Biochemist: The target is nucleoid-associated protein Cflav_PD1545: MSSIGKLMKQAARMQQQMEEIQAQLAARTVEATSGGGAVKVVARCDGTLASIKVDPQALNPADAQLVEDMILTATNQALAQAKDISNKEMGKVTSGFNLPGLT

The starting antibody Fv is: VH: QVHLVQSGAEVKKPGASVKVSCKASGYTSTFSVIHWVRQAPGQRLEWMGWIIPDFGYTRYSQKFQDRVTITRDTSASTAYMELSSLRSEDTAVYYCALWLYTPDEGLPAIWGQGTMVTVSS VL: DIVMTQSPDSLAVSLGERATINCKSSQNLLSSSNQENYLAWYQQKPGQPPKLLFYWASIRQSGVPDRFSGSGSGTDFTLTISSLQAEDVAVYYCHQLFSHNQTFGGGTKVEIK

Here is the predicted structure of the unmutated complex.
């Protein structure tokens, strides 16, 4: 009985801390560039994108694949950084609690 | 009443990937964790990883971390496990298991029905 | 990795008699932070998914009959069925959740003699 009560209290506390971290991650951004800065992508640490900027001088109608590749590269790098930050912050929360089934 | 329904059996060739789904229903929004566990024929259970669906936070076993990806779609109440670069020894039944942290019933751990994945060379 | 060793591999027991299943871990499963043993027990009947019997070694899951008991601490754990019933024929597994890399025992098949 009391061990179940302690378990539920820990689970609720961990959930609350994870909600707080999730809100902080949504407000935190990271940036990646490609093409020597011709493309800049800003991602939020919740896994969404905030902006994509392309230097107008990089817009060449004859080579759309180059611009598409630069956007893809910068986007993947920004999202990878965002995910790394998210994993580290969530890991700090889960390491502070002792729940069965969550190790 | 909580239950998990998994996608149907799969037959794959070596080198392919498989993605198994696990749909959870019958529970209210409470803190939960979904584990993925497999069992090769005649072998012990083998833990692959877990996800906290509300937050998309995952952990993977050391053995599978380079080949497994666990994801979720919260709008569909569904978790997914994708295993890439399949080999014949990946032939197994793949289970999802839902751990609920409810105040009234202790710690229910509800298992899906299992998904047979056969990898034939 | 924490190695989980179950014994015996199989066990034949007469109806109404006691079945005893042992599980030994290669490392201590008792957490110093909350004094709980991070070990679970599962029952798996043929053609079915596993069913949780106990967590934290000895905490009975809702709906598990009183004839089942989990005991032990540290590295040595026991699942006991005090009076075997026909519906108890299954394979039983222990599972450590102490380390990040969770592992299961090899299983103990319980049969009616």
């Amino acid at each position: 009985m009391s061990s179940i009560g302690k378990l539920m209290k820990q689970a609720a506390r961990m959930q609350q801390q994870m909600e707080e971290i999730q809100a902080q991650l949504a407000a935190r951004t990271v940036e990646a560039t490609s093409g020597g800065g011709a493309v800049k992508v800003v991602a939020r640490c919740d896994g969404t994108l905030a902006s994509i900027k392309v230097d107008p001088q990089a817009l060449n109608p004859a080579d759309a694949q180059l611009v598409e590749d630069m956007i893809l590269t910068a986007t993947n790098q920004a999202l990878a950084q965002a995910k790394d930050i998210s994993n580290k912050e969530m890991g700090k929360v889960t390491s502070g609690f002792n729940l069965p089934g969550l190790t | 009443q909580v239950h998990l329904v998994q996608s149907g059996a799969e037959v794959k060739k070596p080198g392919a990937s498989v993605k198994v789904s696990c749909k959870a229903s019958g529970y209210t929004s409470t803190f939960s964790v979904i584990h993925w566990v497999r069992q090769a024929p005649g072998q012990r259970l083998e833990w692959m990883g877990w996800i906290i669906p509300d937050f998309g936070y995952t952990r993977y076993s050391q053995k599978f971390q380079d080949r497994v990806t666990i994801t979720r779609d919260t709008s569909a109440s569904t978790a997914y496990m994708e295993l890439s670069s399949l080999r014949s020894e990946d032939t197994a039944v793949y289970y999802c298991a839902l751990w609920l942290y409810t105040p009234d019933e202790g710690l229910p751990a509800i298992w899906g029905q299992g998904t047979m994945v056969t990898v034939s060379s | 990795d924490i190695v989980m060793t179950q014994s015996p591999d199989s066990l034949a027991v007469s109806l109404g008699e006691r079945a005893t299943i042992n599980c030994k871990s290669s490392q201590n499963l008792l957490s110093s932070s909350n004094q709980e043993n991070y070990l679970a027990w599962y029952q798996q009947k043929p053609g079915q998914p596993p069913k949780l019997l106990f967590y934290w070694a000895s905490i009975r899951q809702s709906g598990v009959p009183d004839r089942f008991s989990g005991s032990g601490s540290g590295t040595d754990f026991t699942l006991t069925i005090s009076s075997l019933q026909a519906e108890d024929v299954a394979v039983y597994y222990c599972h450590q959740l102490f380390s990040h890399n969770q592992t299961f025992g090899g299983g103990t098949k319980v049969e009616i003699k």

Every structure and outcome here is a computer prediction, with nothing measured.

Numbering each chain sequentially, and marking antibody residues VH or VL, what does VH p.Tyr57Ile do?

Structural biologist: The tyrosine lies against the target's helical residues Met18, Asn87, Met90, Gly91 and Thr94. The candidate ranks worse. Isoleucine keeps only Met90, probably because it cannot span the surface a flat ring covers.

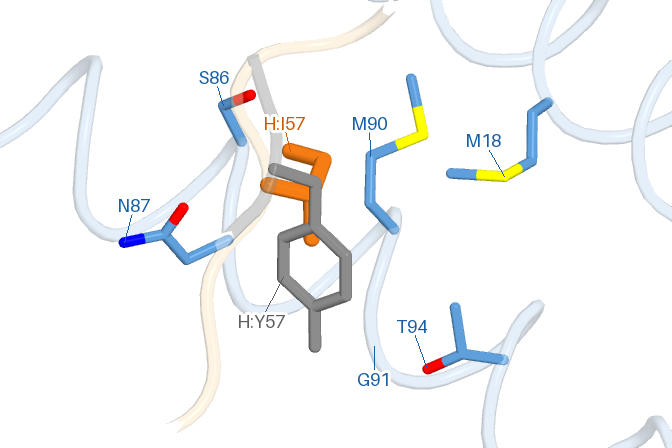
VH p.Tyr57Ile near target Met18, Asn87, Met90 and Thr94, with the old side chain gray, the new orange and the target blue. Throughout, dashed lines are the polar contacts of just the one model drawn; only those that persist from model to model count as bonds in the text.

Biochemist: What about VH p.Tyr101Arg/VL p.Tyr38Lys?

Structural biologist: VH Tyr101 packs against target Leu7, Met8, Ala11 and Leu99 and hydrogen-bonds to the Pro100 backbone; VL Tyr38 grazes the target's terminal loop. This ranks far worse, with no reliable pose. Positive charges may suit these largely nonpolar surroundings poorly, though either mutation could be responsible.

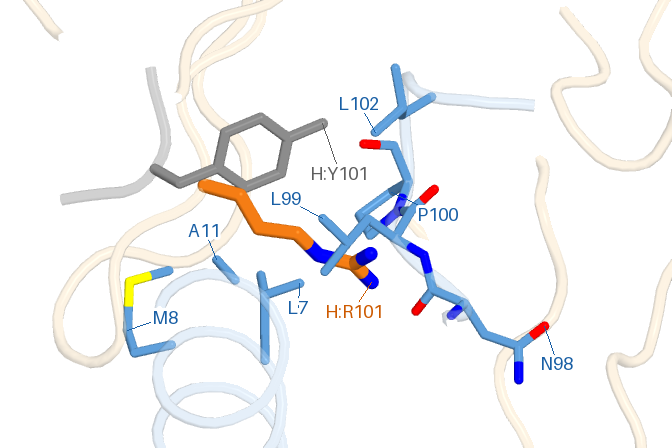
VH p.Tyr101Arg overlaid on the earlier pose, near target Leu7, Met8, Ala11 and Pro100.

Biochemist: And VH p.Thr102Ala?

Structural biologist: The threonine only brushes target Met8. The ranking hardly moves. Alanine brushes it too, so the hydroxyl seems dispensable. The starting Fv remains the working design.

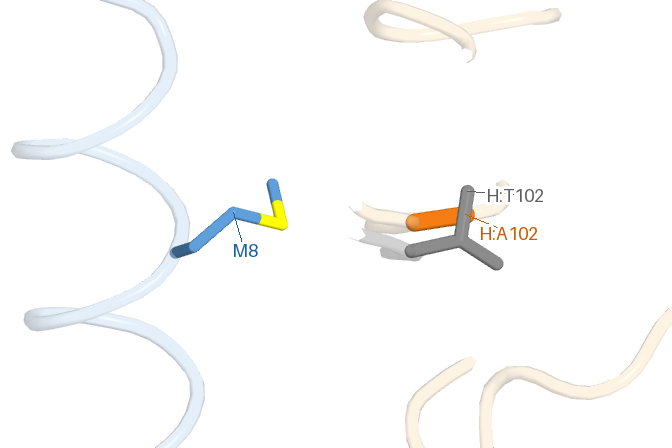
VH p.Thr102Ala beside target Met8.

Biochemist: How does VL p.Ser31Ala/p.Ser99Lys fare?

Structural biologist: These serines lightly touch target Asn98 and Thr103, respectively. It ranks about the same and is set aside. Alanine drifts out of contact and lysine still skims Thr103, suggesting neither serine contributes much here.

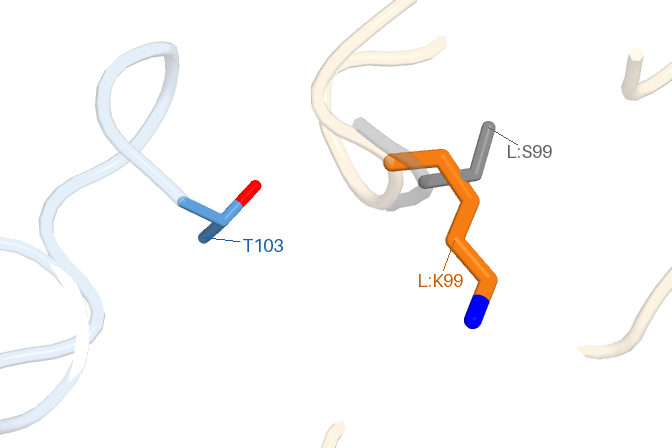
VL p.Ser99Lys beside target Thr103.

Biochemist: What happens with VL p.Trp56Met?

Structural biologist: This CDR-L2 tryptophan rests on target Leu7 and Pro100. The candidate ranks better and becomes the working design. Methionine keeps both partners, while VH Leu107 gains packing on target Met8 and VL Glu36 a hydrogen bond to target Ser3. A slimmer, flexible hydrophobe may let its neighbors settle closer.

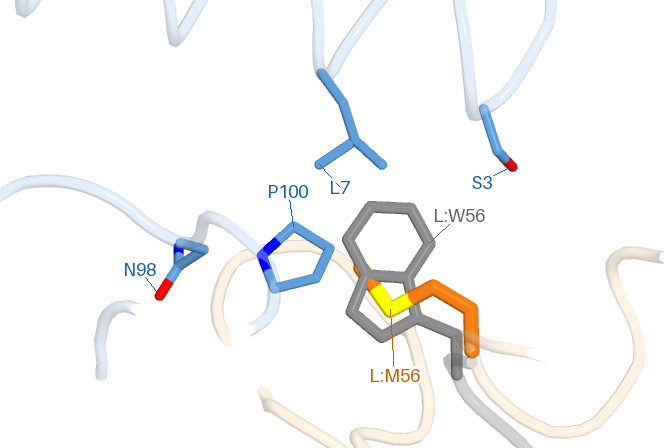
VL p.Trp56Met with target Ser3, Leu7 and Pro100.

Biochemist: And VH p.Arg59Lys?

Structural biologist: The arginine hydrogen-bonds to the backbone of target Thr103. The ranking is essentially unchanged, so arginine stays. Lysine loses that bond, but VL Ser31 gains one to target Asn98 and VL Leu97 packs on target Pro100, perhaps compensating.

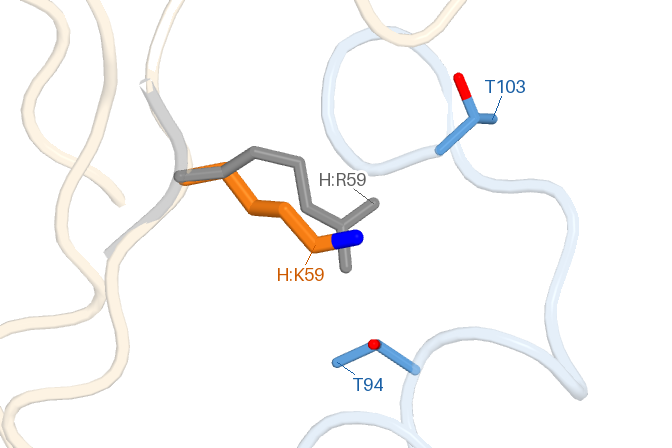
VH p.Arg59Lys near target Thr94 and Thr103.

Biochemist: What of VH p.Val33Tyr/VL p.His100Asn?

Structural biologist: The valine sits against target Leu102, and the histidine just reaches Thr103. The pair ranks far worse, and no dependable complex emerges. Tyrosine could crowd the space Leu102 occupies, but its effect isn't isolated.

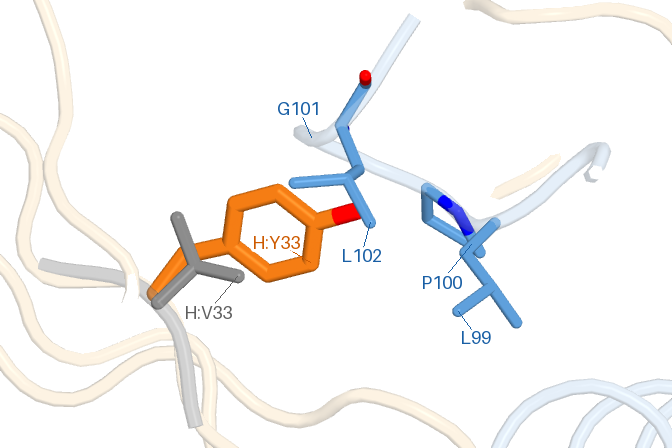
VH p.Val33Tyr overlaid on the earlier pose, near target Gly101 and Leu102.

Biochemist: How about VH p.Tyr101Trp/p.Pro103Val?

Structural biologist: In the working design, the tyrosine contacts target Ala11, Leu99 and Pro100, bonding to the last one's backbone; the proline grazes Met8. The result ranks far worse, leaving the pose uncertain. Tryptophan may fit poorly and lose tyrosine's bond, or removing proline may loosen CDR-H3.

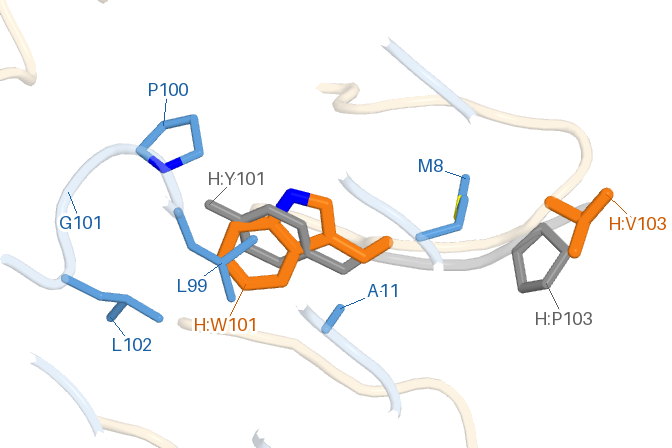
VH p.Tyr101Trp/p.Pro103Val near target Met8, Ala11, Leu99 and Pro100.

Biochemist: What does VH p.Gly56Asp/p.Thr102Ser give?

Structural biologist: The glycine has no stable target contact, and the threonine skims target Met8. This one ranks better, and both mutations join the working design. Aspartate forms a salt bridge and a backbone hydrogen bond with target Lys83, and VH Tyr57 gains a bond to the target's Gly91 backbone. Serine still only skims Met8, so the charge pairing is the likelier cause, though it isn't tested alone.

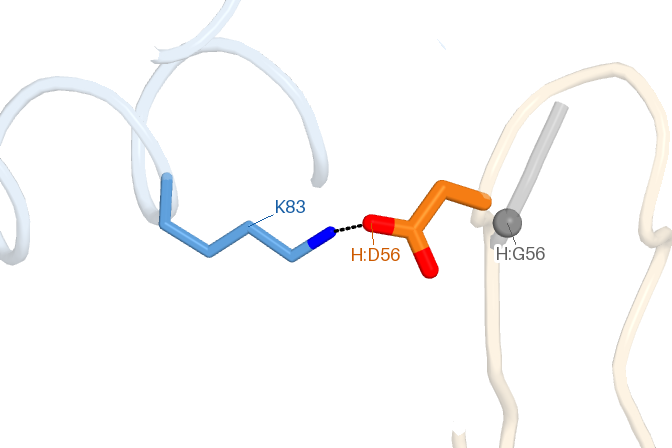
VH p.Gly56Asp beside target Lys83.

Biochemist: And VL p.Leu97Gly/p.Phe98Tyr?

Structural biologist: The leucine packs against target Pro100 and Gly101, while the phenylalanine makes a backbone hydrogen bond with Thr103. It ranks far worse. The pose shifts: glycine only grazes the target loop, tyrosine's backbone bonds to target Asn98 instead, and VH Phe31 and VH Val33 lose target Leu102. Glycine may leave CDR-L3 too flexible, although tyrosine could contribute.

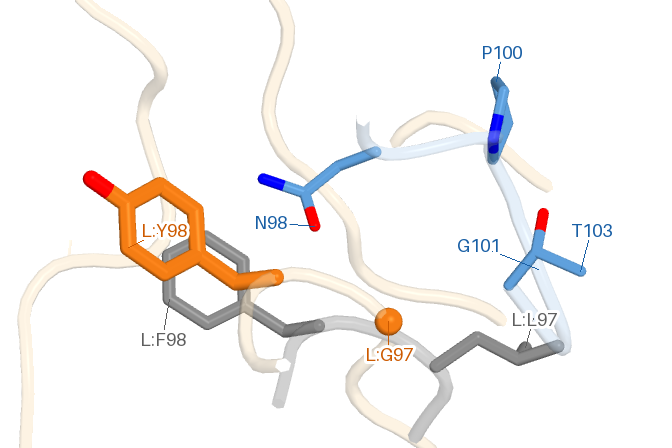
VL p.Leu97Gly/p.Phe98Tyr near target Asn98, Pro100, Gly101 and Thr103.

Biochemist: What about VL p.Tyr38Asn/p.Leu97Ala?

Structural biologist: The tyrosine covers target Asn98, Leu99 and Pro100 and bonds to the Asn98 backbone; the leucine meets Pro100 and Gly101. The candidate ranks better and takes over as the working design. Asparagine hydrogen-bonds to target Asn98 and the Leu99 and Gly101 backbones. Alanine retains Gly101 and adds a backbone bond with Thr103. Some bonds elsewhere disappear, but VH Trp99 gains packing on target Pro100 and Gly101. Together, the smaller residues may seat the loop more snugly.

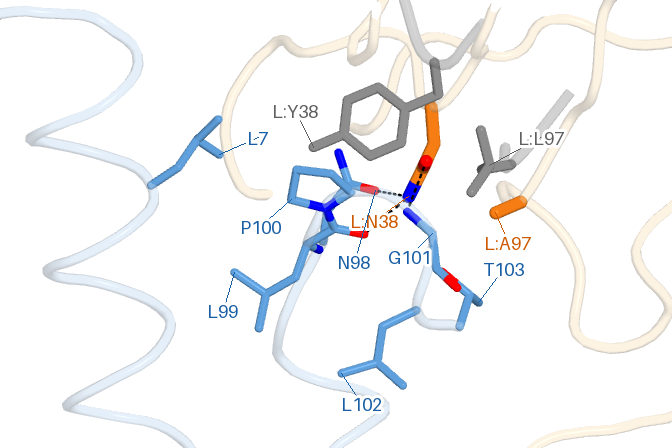
VL p.Tyr38Asn/p.Leu97Ala with target Asn98, Leu99, Gly101 and Thr103.

Biochemist: How does VH p.Phe55Gln do?

Structural biologist: The ring nestles among target Gln15, Met18, Glu19, Gln22 and Met90. With glutamine, the design ranks far worse and has no trustworthy pose. A polar amide probably cannot replace broad aromatic packing against those methionines.

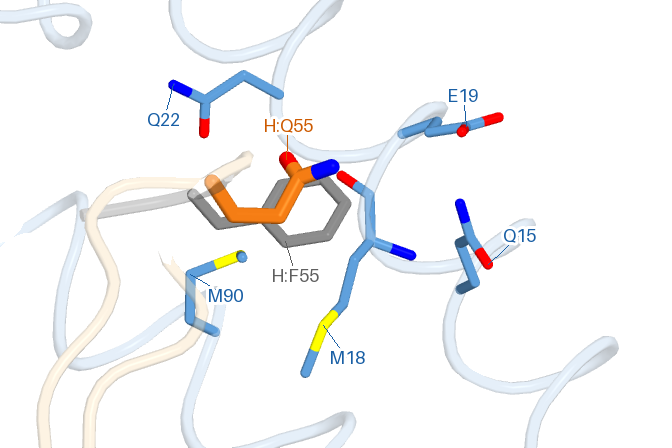
VH p.Phe55Gln among target Gln15, Met18, Glu19, Gln22 and Met90.

Biochemist: And VL p.Glu36Lys/p.Ala97Leu?

Structural biologist: The glutamate makes a backbone hydrogen bond with target Asn98; the alanine touches Gly101 and bonds to Thr103. This combination ranks worse. Lysine has no lasting contact, leucine keeps only Gly101, and VL Asn38 loses its bond to target Leu99. Restored bulk may unseat the loop, but the charge reversal could matter too.

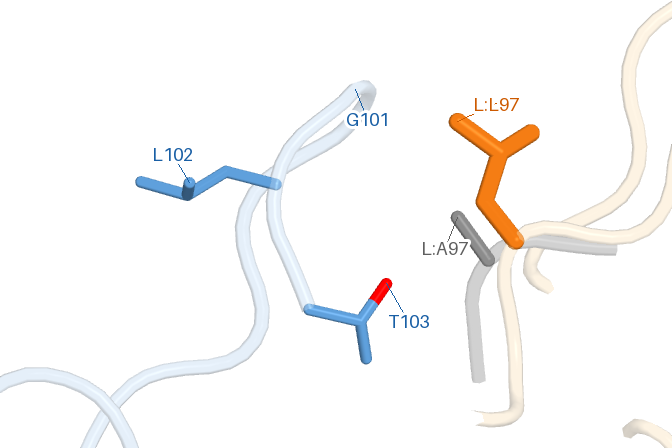
VL p.Ala97Leu near target Gly101, Leu102 and Thr103.

Biochemist: What comes of VH p.Leu107Lys/VL p.Ser31Asp?

Structural biologist: The leucine lies against target Met8 and Pro100, and the serine against Asn98. It ranks far worse, without a convincing pose. Putting lysine on a hydrophobic patch is plausibly costly, though aspartate's share is unknown.

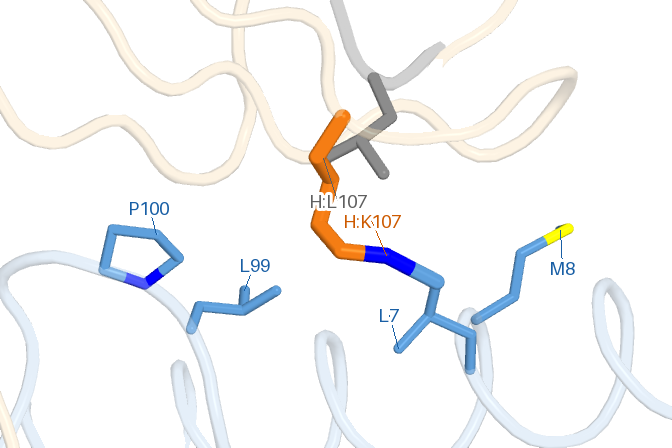
VH p.Leu107Lys near target Leu7, Met8 and Pro100.

Biochemist: And VL p.Ser33Pro?

Structural biologist: The serine makes glancing contact with target Gly96, Phe97 and Asn98. The candidate ranks about level and isn't kept. Proline packs more closely against these residues, so the contacts don't explain the lack of gain.

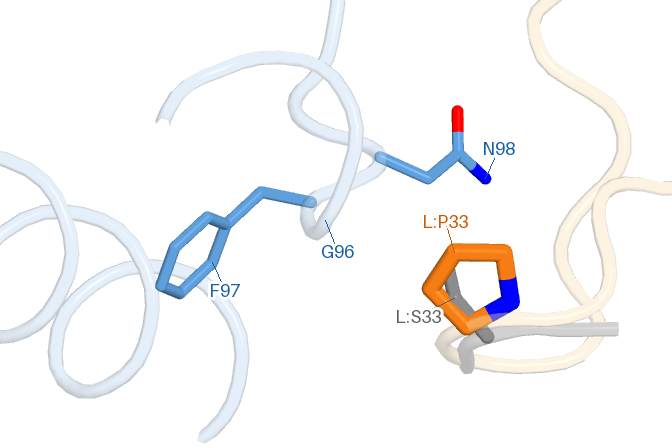
VL p.Ser33Pro beside target Gly96, Phe97 and Asn98.

Biochemist: What about VH p.Arg59Pro/p.Gly106Pro?

Structural biologist: The arginine now hydrogen-bonds to target Thr94 and the Thr103 backbone, while the glycine brushes Met8. The double mutation ranks worse. VH Pro59 loses contact, VH Pro106 grazes target Ile4, and bonds from VH Tyr57 and VL Ala97 vanish. Since lysine was tolerated at VH 59 earlier, backbone distortion by either proline may matter more than arginine's lost bonds.

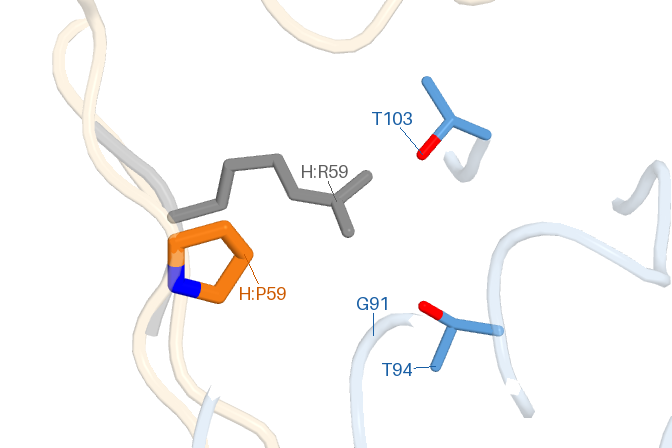
VH p.Arg59Pro near target Gly91, Thr94 and Thr103.

Biochemist: How does VH p.Phe55Met/p.Trp99Leu turn out?

Structural biologist: The phenylalanine occupies the helical patch around target Met18 and Met90, and the tryptophan packs against Pro100 and Gly101. The candidate ranks far worse, with its placement unresolved. Both replacements are hydrophobic, which suggests ring shape or size matters at one or both sites.

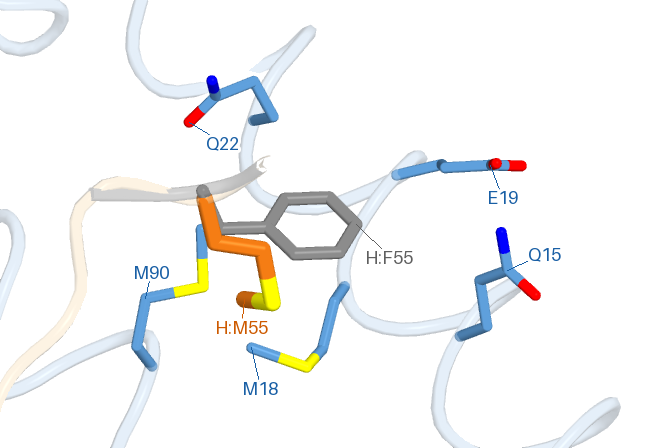
VH p.Phe55Met overlaid on the earlier pose, near target Met18, Gln22 and Met90.

Biochemist: And VH p.Phe31His/p.Phe55Met?

Structural biologist: VH Phe31 contacts target Ala11, Met14 and Gln15, adjoining the patch under VH Phe55. This also ranks far worse and yields no credible pose. Histidine may be too polar here, or methionine a poor substitute for the ring; neither is tested alone.

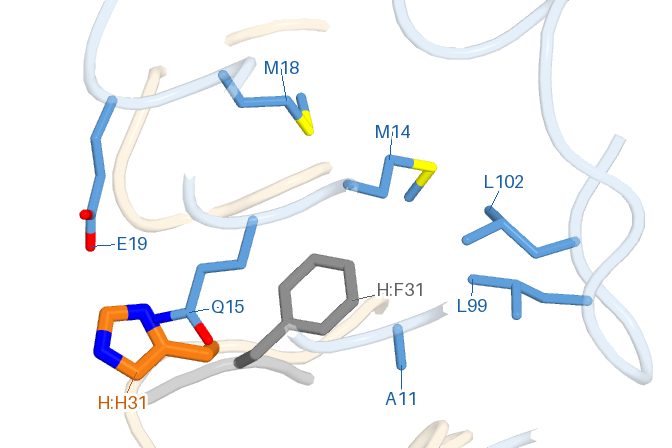
VH p.Phe31His overlaid on the earlier pose, near target Ala11, Met14 and Gln15.

Biochemist: Which design comes out best overall?

Structural biologist: The one carrying VH p.Gly56Asp/p.Thr102Ser and VL p.Tyr38Asn/p.Trp56Met/p.Leu97Ala. It ranks far better than the start, with a confidently predicted interface: VH: QVHLVQSGAEVKKPGASVKVSCKASGYTSTFSVIHWVRQAPGQRLEWMGWIIPDFDYTRYSQKFQDRVTITRDTSASTAYMELSSLRSEDTAVYYCALWLYSPDEGLPAIWGQGTMVTVSS VL: DIVMTQSPDSLAVSLGERATINCKSSQNLLSSSNQENNLAWYQQKPGQPPKLLFYMASIRQSGVPDRFSGSGSGTDFTLTISSLQAEDVAVYYCHQAFSHNQTFGGGTKVEIK

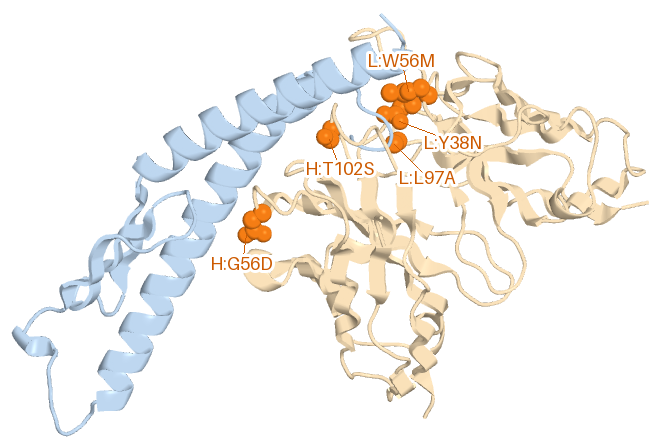
The final complex, with the target pale blue, the Fv pale orange and the changed side chains as orange spheres.

Biochemist: So what does this target want from a binder?

Structural biologist: On its helices, the predictions favor aromatic packing: VH Phe55 against target Met18 and Met90, VH Tyr57 along Asn87 to Thr94 and, judging from paired mutations, VH Phe31 and VH Tyr101 near Ala11. They also favor flexible, hydrophobic VL Met56 against target Leu7 and Pro100, and probably acidic VH Asp56 opposite target Lys83.

For the target's terminal loop, Asn98 to Thr103, they favor nonpolar support from VH Val33, VH Trp99 and VH Leu107, with compact VL Asn38 and VL Ala97 together supplying hydrogen bonds, largely to its backbone.

They argue against giving up the rings at VH 55 and 57. Less certainly, because the mutations come in pairs, they disfavor positive charge at VH 101 or 107, extra bulk at VH 33 or 101, glycine at VL 97, and proline at VH 59 or 106.